Minibinder design against a ribbon-helix-helix protein CopG domain-containing protein

Target sequence: MSSSTRVHFRAPERLIEQADALAIAEGKNRTDVLVEALREYLANASDEERVQQAIANAYYEGQLEFDQVKAIVGVEAAQNFRVLKRQLTDDSISNDLAAARDE

Starting binder sequence: MSEEDKKALKILEKVLERKIKKFAKETGNEINLDETIESKKKGARKEFEKEIKKNSKESIKSIQIKIIKRMLFLFFMALLRQ

Backbone model:
Amino acid sequence: MSSSTRVHFRAPERLIEQADALAIAEGKNRTDVLVEALREYLANASDEERVQQAIANAYYEGQLEFDQVKAIVGVEAAQNFRVLKRQLTDDSISNDLAAARDE
Amino acid sequence: MSEEDKKALKILEKVLERKIKKFAKETGNEINLDETIESKKKGARKEFEKEIKKNSKESIKSIQIKIIKRMLFLFFMALLRQ
């Protein structure tokens, strides 16, 4: 397990009250509930088509680096995104169109 | 469509099929491509016919590139859902 980092944020009181109630019911502390919720959200988000498309677009536009994409979608998916990015370039497509026209 | 447009569409379909096959080979996702390729070629044809009818100033090459990008992206997104 990697090292931990302390974070501070402001959250709606109702959500924290719900988190505290759940923590009591499950024999956990508030931090455990919040970390589990964050982990679950990030795992589920990376599986959604909408989020995958947003990550791919950000990568193709240069807003995300390969390592950031890899952290979100995993190494295999990130490598596939990189292969697709190469095929989607205007130069790659233009060259293929020209080659096909000459046949 | 004109004869020029028909030739451009056939070139578009050929390139699209080749890029899908190349992507599948490079990523190890070569299973059951025929149905998917035909689906994307059909979509590309519909989009091409729509773009030609728009009476726009956009070049045929620009239309081909745009459609190839869209169909490849849709193909890839479908693979990610598996």

All structures here were modeled, and every statement about binding is a prediction drawn from those models, not a measurement.

Mutant 1. R18I and F23Y changed the binder's first helix, where R18 formed a salt bridge with target E103 and F23 rested on target N80, V83 and L84. The mutant scored level with the starting design, which remained the parent sequence. I18 made no steady contact, while Y23 kept the same partners. The salt bridge appeared dispensable, and the ring seemed to have room for a hydroxyl.

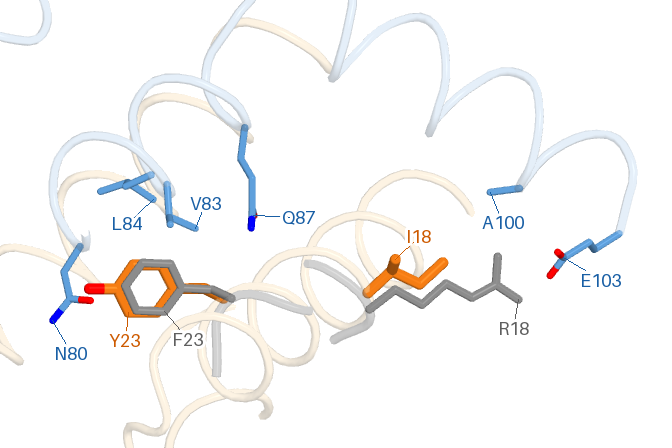
F23Y and R18I near target N80, V83, L84 and E103, with old side chains gray, new ones orange and target residues blue. Only one of the repeated predictions is pictured each time, with dashes for its possible hydrogen bonds; the description keeps to bonds found in a majority of the models.

Mutant 2. K19Y replaced a first-helix lysine that paired with target D96, touched I93 and hydrogen-bonded to S92 and the Q87 backbone. F73T, in the third helix, removed a ring lying against target Q53, A56 and Y60. This mutant outperformed the parent sequence in silico and replaced it. Y19 met target L88, I93 and D96, hydrogen-bonding to D96, while T73 touched target Q53 and F81 and hydrogen-bonded to Y60. Both new residues offered a nonpolar surface plus a hydroxyl, which may suit these mixed patches, but their contributions could not be separated.

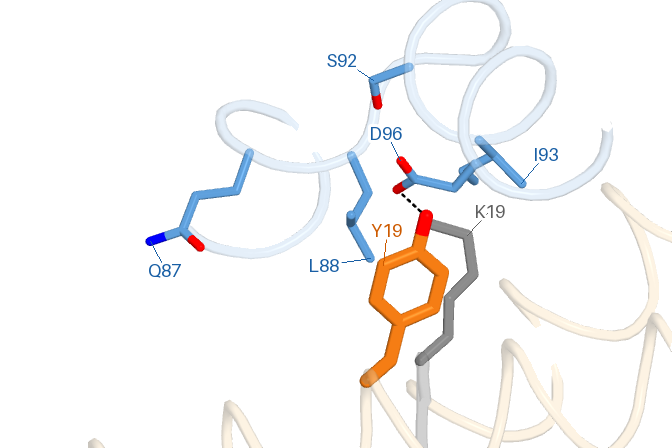
K19Y with target Q87, L88, S92, I93 and D96.

Mutant 3. K14R and E26N altered two first-helix residues: K14 paired with target E103, and E26 only grazed target Q87. Computed binding was essentially unchanged, and neither change was kept. R14 hydrogen-bonded to the target's A100 backbone instead, and N26 had no steady partner. Both positions seemed to contribute little in this parent sequence.

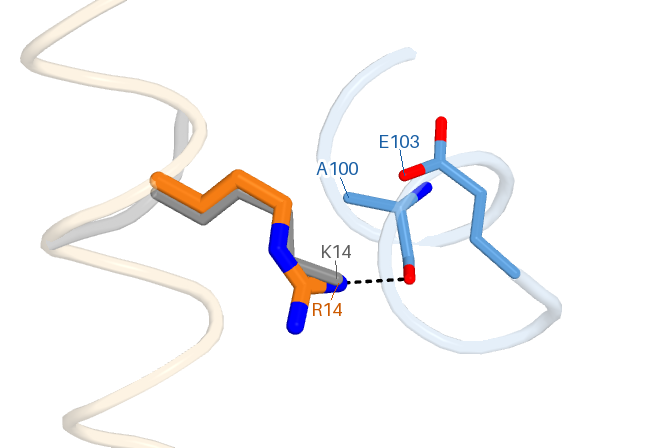
K14R with target A100 and E103.

Mutant 4. K14Q removed the charge facing target E103, and K22F replaced a first-helix lysine hydrogen-bonded to target Q87. The result was a comparable predicted binder, so the parent sequence stayed. Q14 merely brushed target A100, as F22 did Q87. The lost polar contacts were probably worth little, as is common where water competes for them.

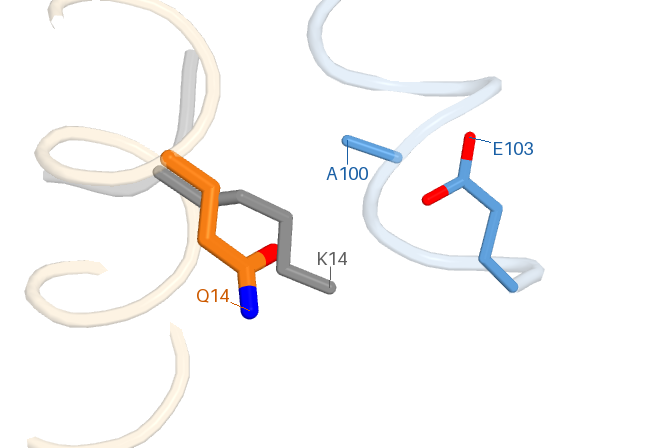
K14Q with target A100 and E103.

Mutant 5. K14R, at the lysine paired with target E103, was combined with F76V, which shrank a third-helix residue touching target N80 and L84. The mutant scored alongside the parent sequence and was set aside. This time R14 held the salt bridge, and V76 contacted target F81 as well as N80 and L84. Position 76 apparently did not need an aromatic ring.

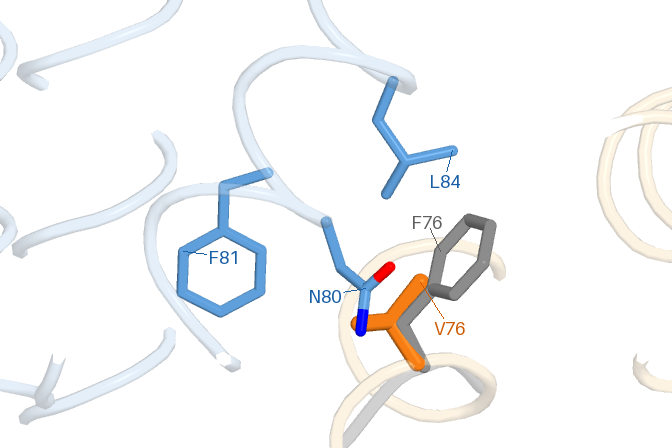
F76V with target N80, F81 and L84.

Mutant 6. Q64W and L72I changed third-helix residues that leaned on target L97 and L84, respectively. Computed binding held steady, and the parent sequence was retained. W64 still met L97, and I72 reached both L84 and L88, but binder I11 lost target L97. The larger ring may have redistributed packing without adding to it.

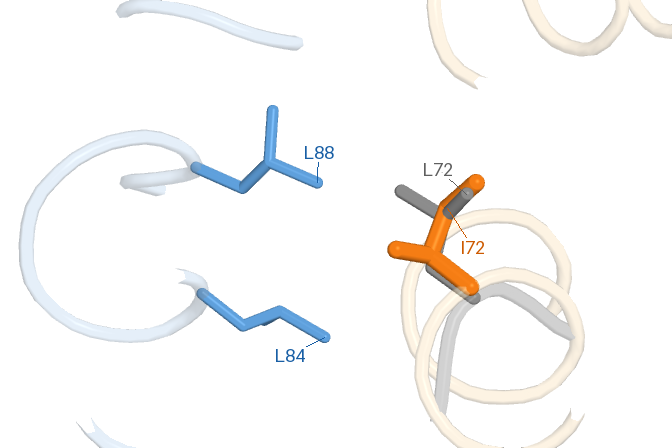
L72I with target L84 and L88.

Mutant 7. I11V trimmed a first-helix residue touching target L97 and R101, while I65K put a charge on a third-helix position against target D90, I93 and S94. In silico the mutant matched the parent sequence, which stayed. V11 added target A100, and K65 kept all its neighbors, now hydrogen-bonding to S94. Lysine's nonpolar stem and polar tip plausibly fitted this partly polar site.

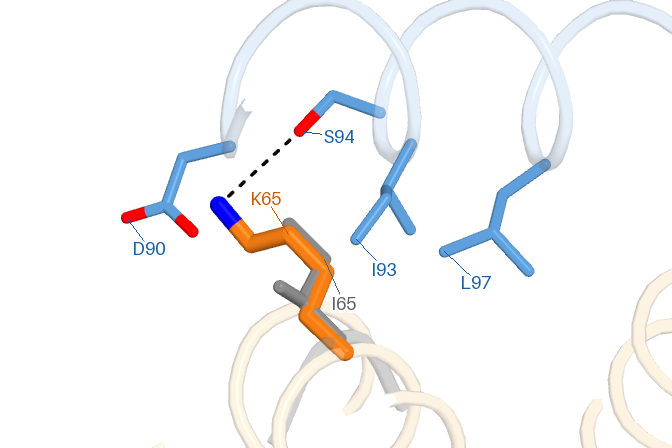
I65K with target D90, I93, S94 and L97.

Mutant 8. K14H replaced the partner of target E103, and V15K replaced its first-helix neighbor, which sat against target D96 and L97. Computed binding went down, and both changes were dropped. H14 had no steady contact, and K15 touched target D96, L97 and A100 without forming a salt bridge. Binder Y19 and I68 lost target I93 and L97, respectively. Since position 14 had tolerated glutamine, a long, charged residue at 15 disturbing nonpolar packing was the likelier cause.

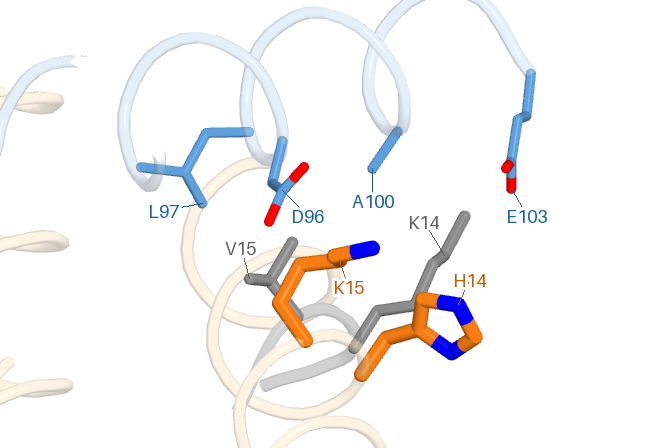
V15K and K14H with target D96, L97, A100 and E103.

Mutant 9. F23Y added a hydroxyl to the ring now lying on target L84 and L88. R70E reversed the charge of a third-helix residue that touched target Q53 and shared a backbone hydrogen bond with it. The mutant was neither a better nor a poorer predicted binder and was not kept. Y23 gained a hydrogen bond to target Q87 as binder K22 lost its own, possibly an even trade. E70 still touched Q53, without the hydrogen bond.

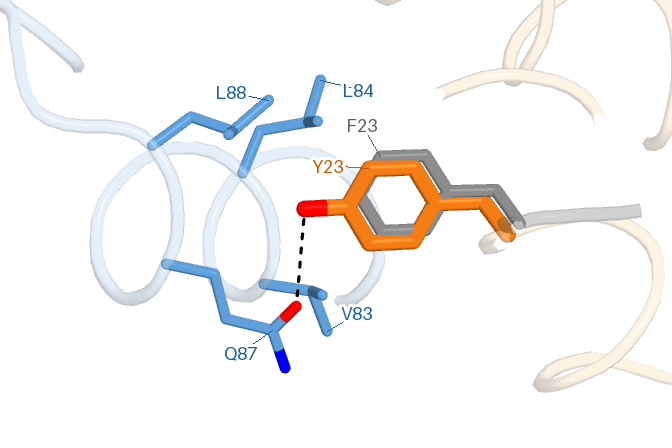
F23Y with target V83, L84, Q87 and L88.

Mutant 10. I65L reshaped the residue against target D90, I93 and S94, and K69N shortened a third-helix lysine that lay along target I93 and paired with D90. This mutant scored far below the parent sequence and was discarded. L65 shifted from D90 to L97, N69 touched only target L88, and binder Y19 and F23 both lost L88. Losing the lysine's reach and charge was a plausible cause, although I65L may have shared the blame.

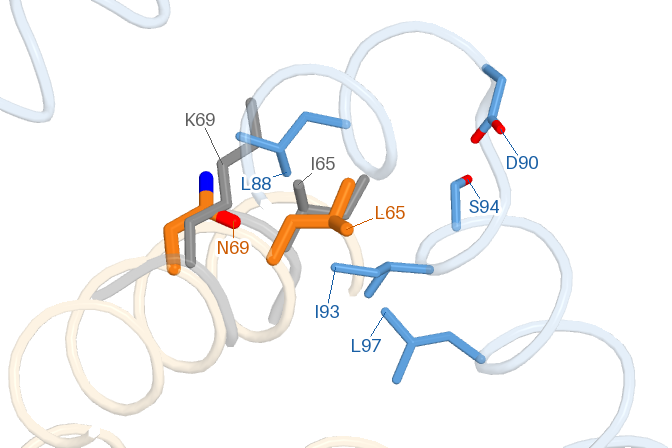
I65L and K69N with target L88, D90, I93, S94 and L97.

Mutant 11. R70Q neutralized the residue beside target Q53, and F76M replaced the ring on target N80 and L84. Computed binding went up, making this the new parent sequence. Q70 kept the arginine's contacts, M76 added target F81, and binder Y19 gained hydrogen bonds to target S92 and the I93 backbone. Flexible methionine may have let the helices settle better. However, V76 had also reached F81 in a mutant that did not improve, and neither change was tested alone.

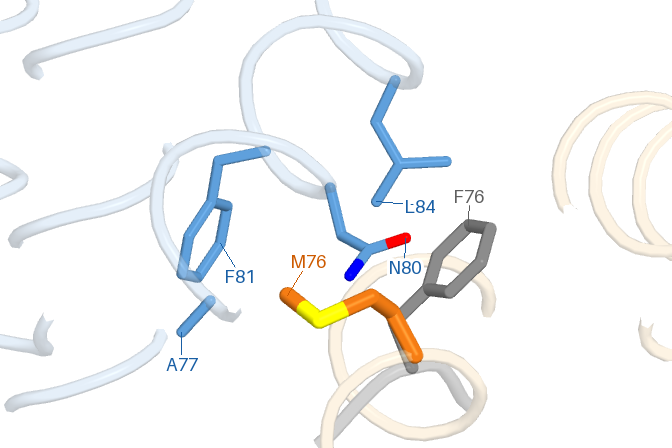
F76M with target A77, N80, F81 and L84.

Mutant 12. E26K reversed a glutamate that now touched target V83, paired with R86 and hydrogen-bonded to Q87. It came with I65L, at a residue resting on target I93. The mutant underperformed in silico, leaving the parent sequence in place. K26 kept only the Q87 bond, while L65 still touched I93. Mutant 3 had tolerated asparagine at 26, before the salt bridge appeared, so a positive charge near R86 may have hurt. Leucine at 65 also remained suspect.

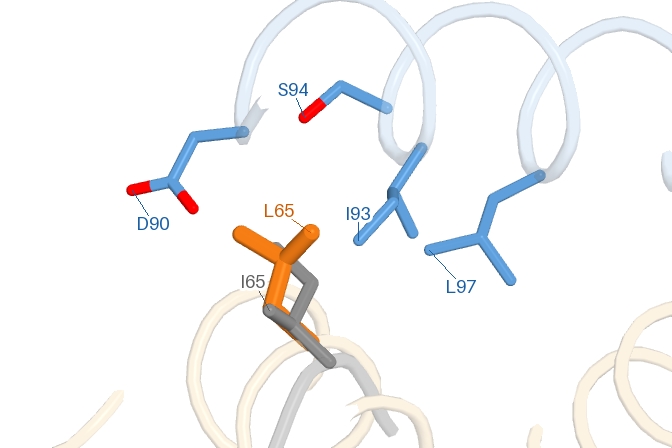
I65L with target D90, I93, S94 and L97.

Mutant 13. K22N shortened a residue against target Q87, and L72N made a contact with target L84 and L88 polar. The mutant scored on a par with the parent sequence and was not adopted. N22 only skimmed Q87, and N72 kept L88 but lost L84. The contacts did not explain why losing this leucine was tolerated.

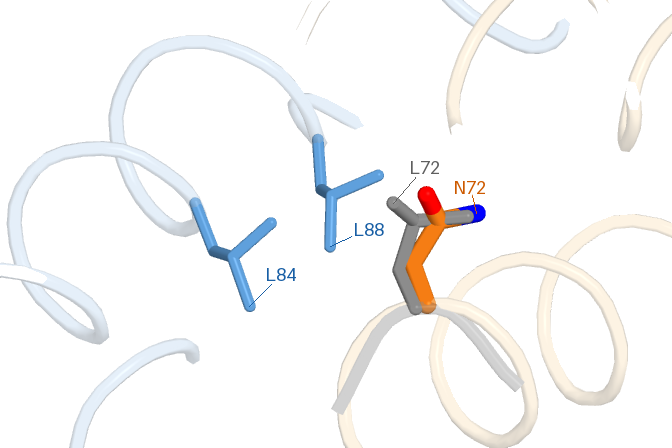
L72N with target L84 and L88.

Mutant 14. R18H and F23H replaced the arginine paired with target E103 and the ring covering target N80, V83 and L84. This was a much poorer predicted binder, so the parent sequence stood. Neither histidine made steady contact, and binder Y19 lost its hydrogen bonds to target S92 and I93. Mutant 1 had shed the same salt bridge without penalty, which suggested that the smaller, more polar ring at 23 was the main problem.

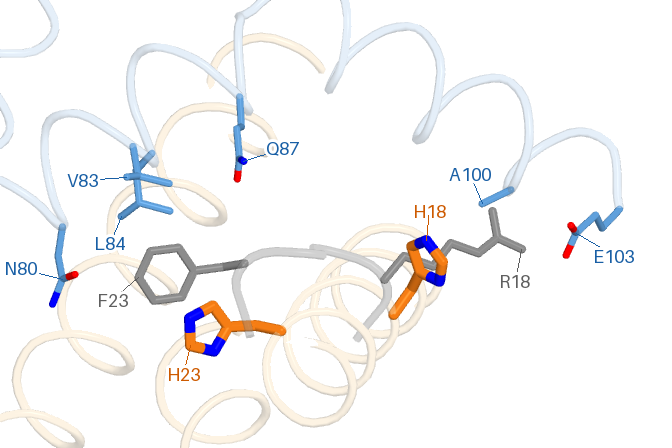
F23H and R18H with target N80, V83, L84 and E103.

Mutant 15. K7Q changed a first-helix residue that hardly reached target R101. Y19K restored the original lysine where tyrosine touched target L88, I93 and D96 and hydrogen-bonded to S92, I93 and D96. Computed binding fell, and the mutant was dropped. Q7 had no steady contact, and K19 recovered its starting contacts, including the D96 salt bridge, but missed L88. With K7 so marginal, the loss probably reflected the tyrosine's better fit.

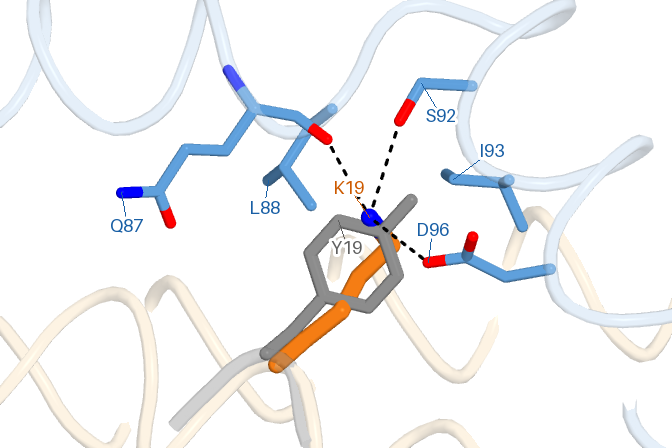
Y19K with target Q87, L88, S92, I93 and D96.

Mutant 16. I65Y and L80F put rings on the third helix, where I65 touched target I93 and L80 touched target E76 and A77. The mutant scored below the parent sequence and was not carried forward. Y65 spread over target L88, I93 and L97, while binder Y19 lost L88. F80 left its old partners for target N80. Either ring may have displaced useful packing.

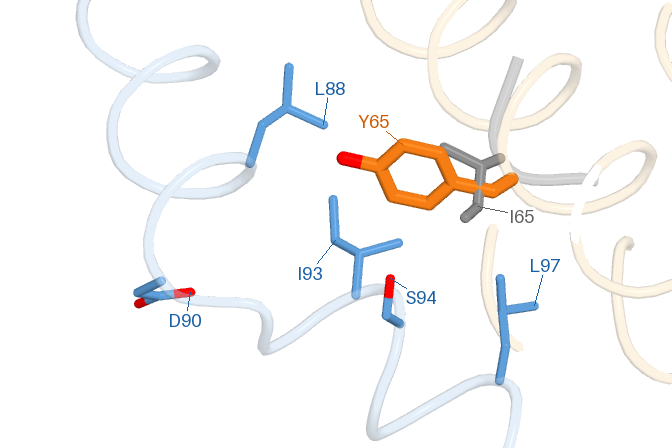
I65Y with target L88, D90, I93, S94 and L97.

Mutant 17. I11P replaced a residue against target L97, A100 and R101, and Q70F replaced the glutamine beside target Q53. The pair made a poorer predicted binder, and the parent sequence was kept. P11 lost L97, F70 preserved the Q53 contacts, and binder Y19 lost its bonds to target S92. Proline, which cannot donate a helical backbone hydrogen bond, may have distorted the first helix, though F70 could not be cleared.

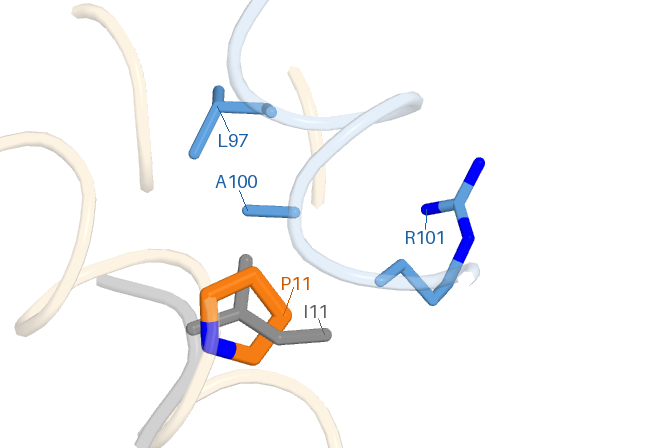
I11P with target L97, A100 and R101.

Mutant 18. K61E reversed the charge of a third-helix residue hydrogen-bonded to target S94. T73F restored the original ring where threonine touched target Q53, A56 and F81 and hydrogen-bonded to Y60. Computed binding dropped sharply, and both changes were rejected. E61 kept its bond, whereas F73 added target Q52 but lost Y60, and binder Q70 lost its backbone bond to target Q53. The ring may have been too bulky, although E61 also brought negative charge toward an acidic stretch of the target.

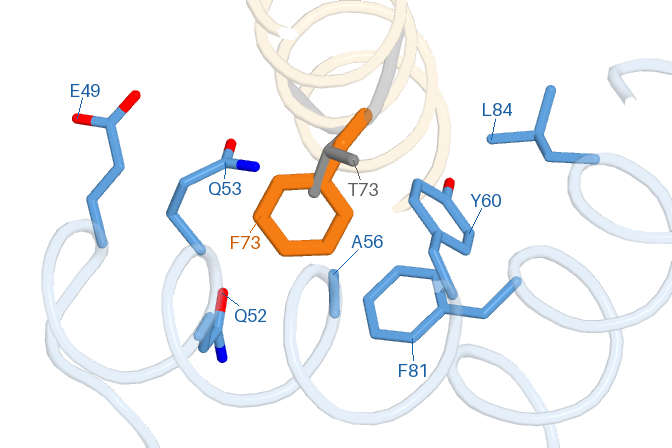
T73F with target Q52, Q53, A56, Y60 and F81.

The best design was mutant 11, carrying K19Y, R70Q, F73T and F76M. It scored far above the starting design, with a confidently predicted interface.

Final binder sequence: MSEEDKKALKILEKVLERYIKKFAKETGNEINLDETIESKKKGARKEFEKEIKKNSKESIKSIQIKIIKQMLTLFMMALLRQ

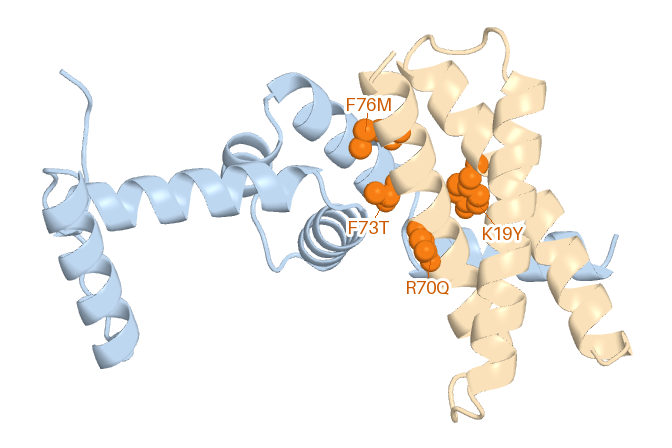
The final complex, with the target pale blue, the binder pale orange and side chains that differ from the start as orange spheres.

The predictions favored a binder whose first and third helices covered the target's nonpolar F81, L84, L88, I93 and L97 while hydrogen-bonding to nearby polar groups. On the first helix, that meant tyrosine at 19 facing target S92, I93 and D96, phenylalanine or tyrosine at 23 over target L84, and compact nonpolar residues at 11 and 15. On the third, it meant lysine at 69 reaching target D90, a small hydroxyl-bearing residue at 73 beside target Y60, and methionine at 76 together with glutamine at 70. Binder positions 14, 18, 22, 64 and 72 accepted substitutions, and salt bridges to target E103 seemed optional.

The models argued most strongly against histidine at 23, asparagine at 69, and phenylalanine at 73 paired with glutamate at 61. They also disfavored proline at 11, lysine at 15, 19 or 26, leucine or tyrosine at 65, and phenylalanine at 70 or 80. Every mutant carried two changes, so these single-position preferences remained inferences.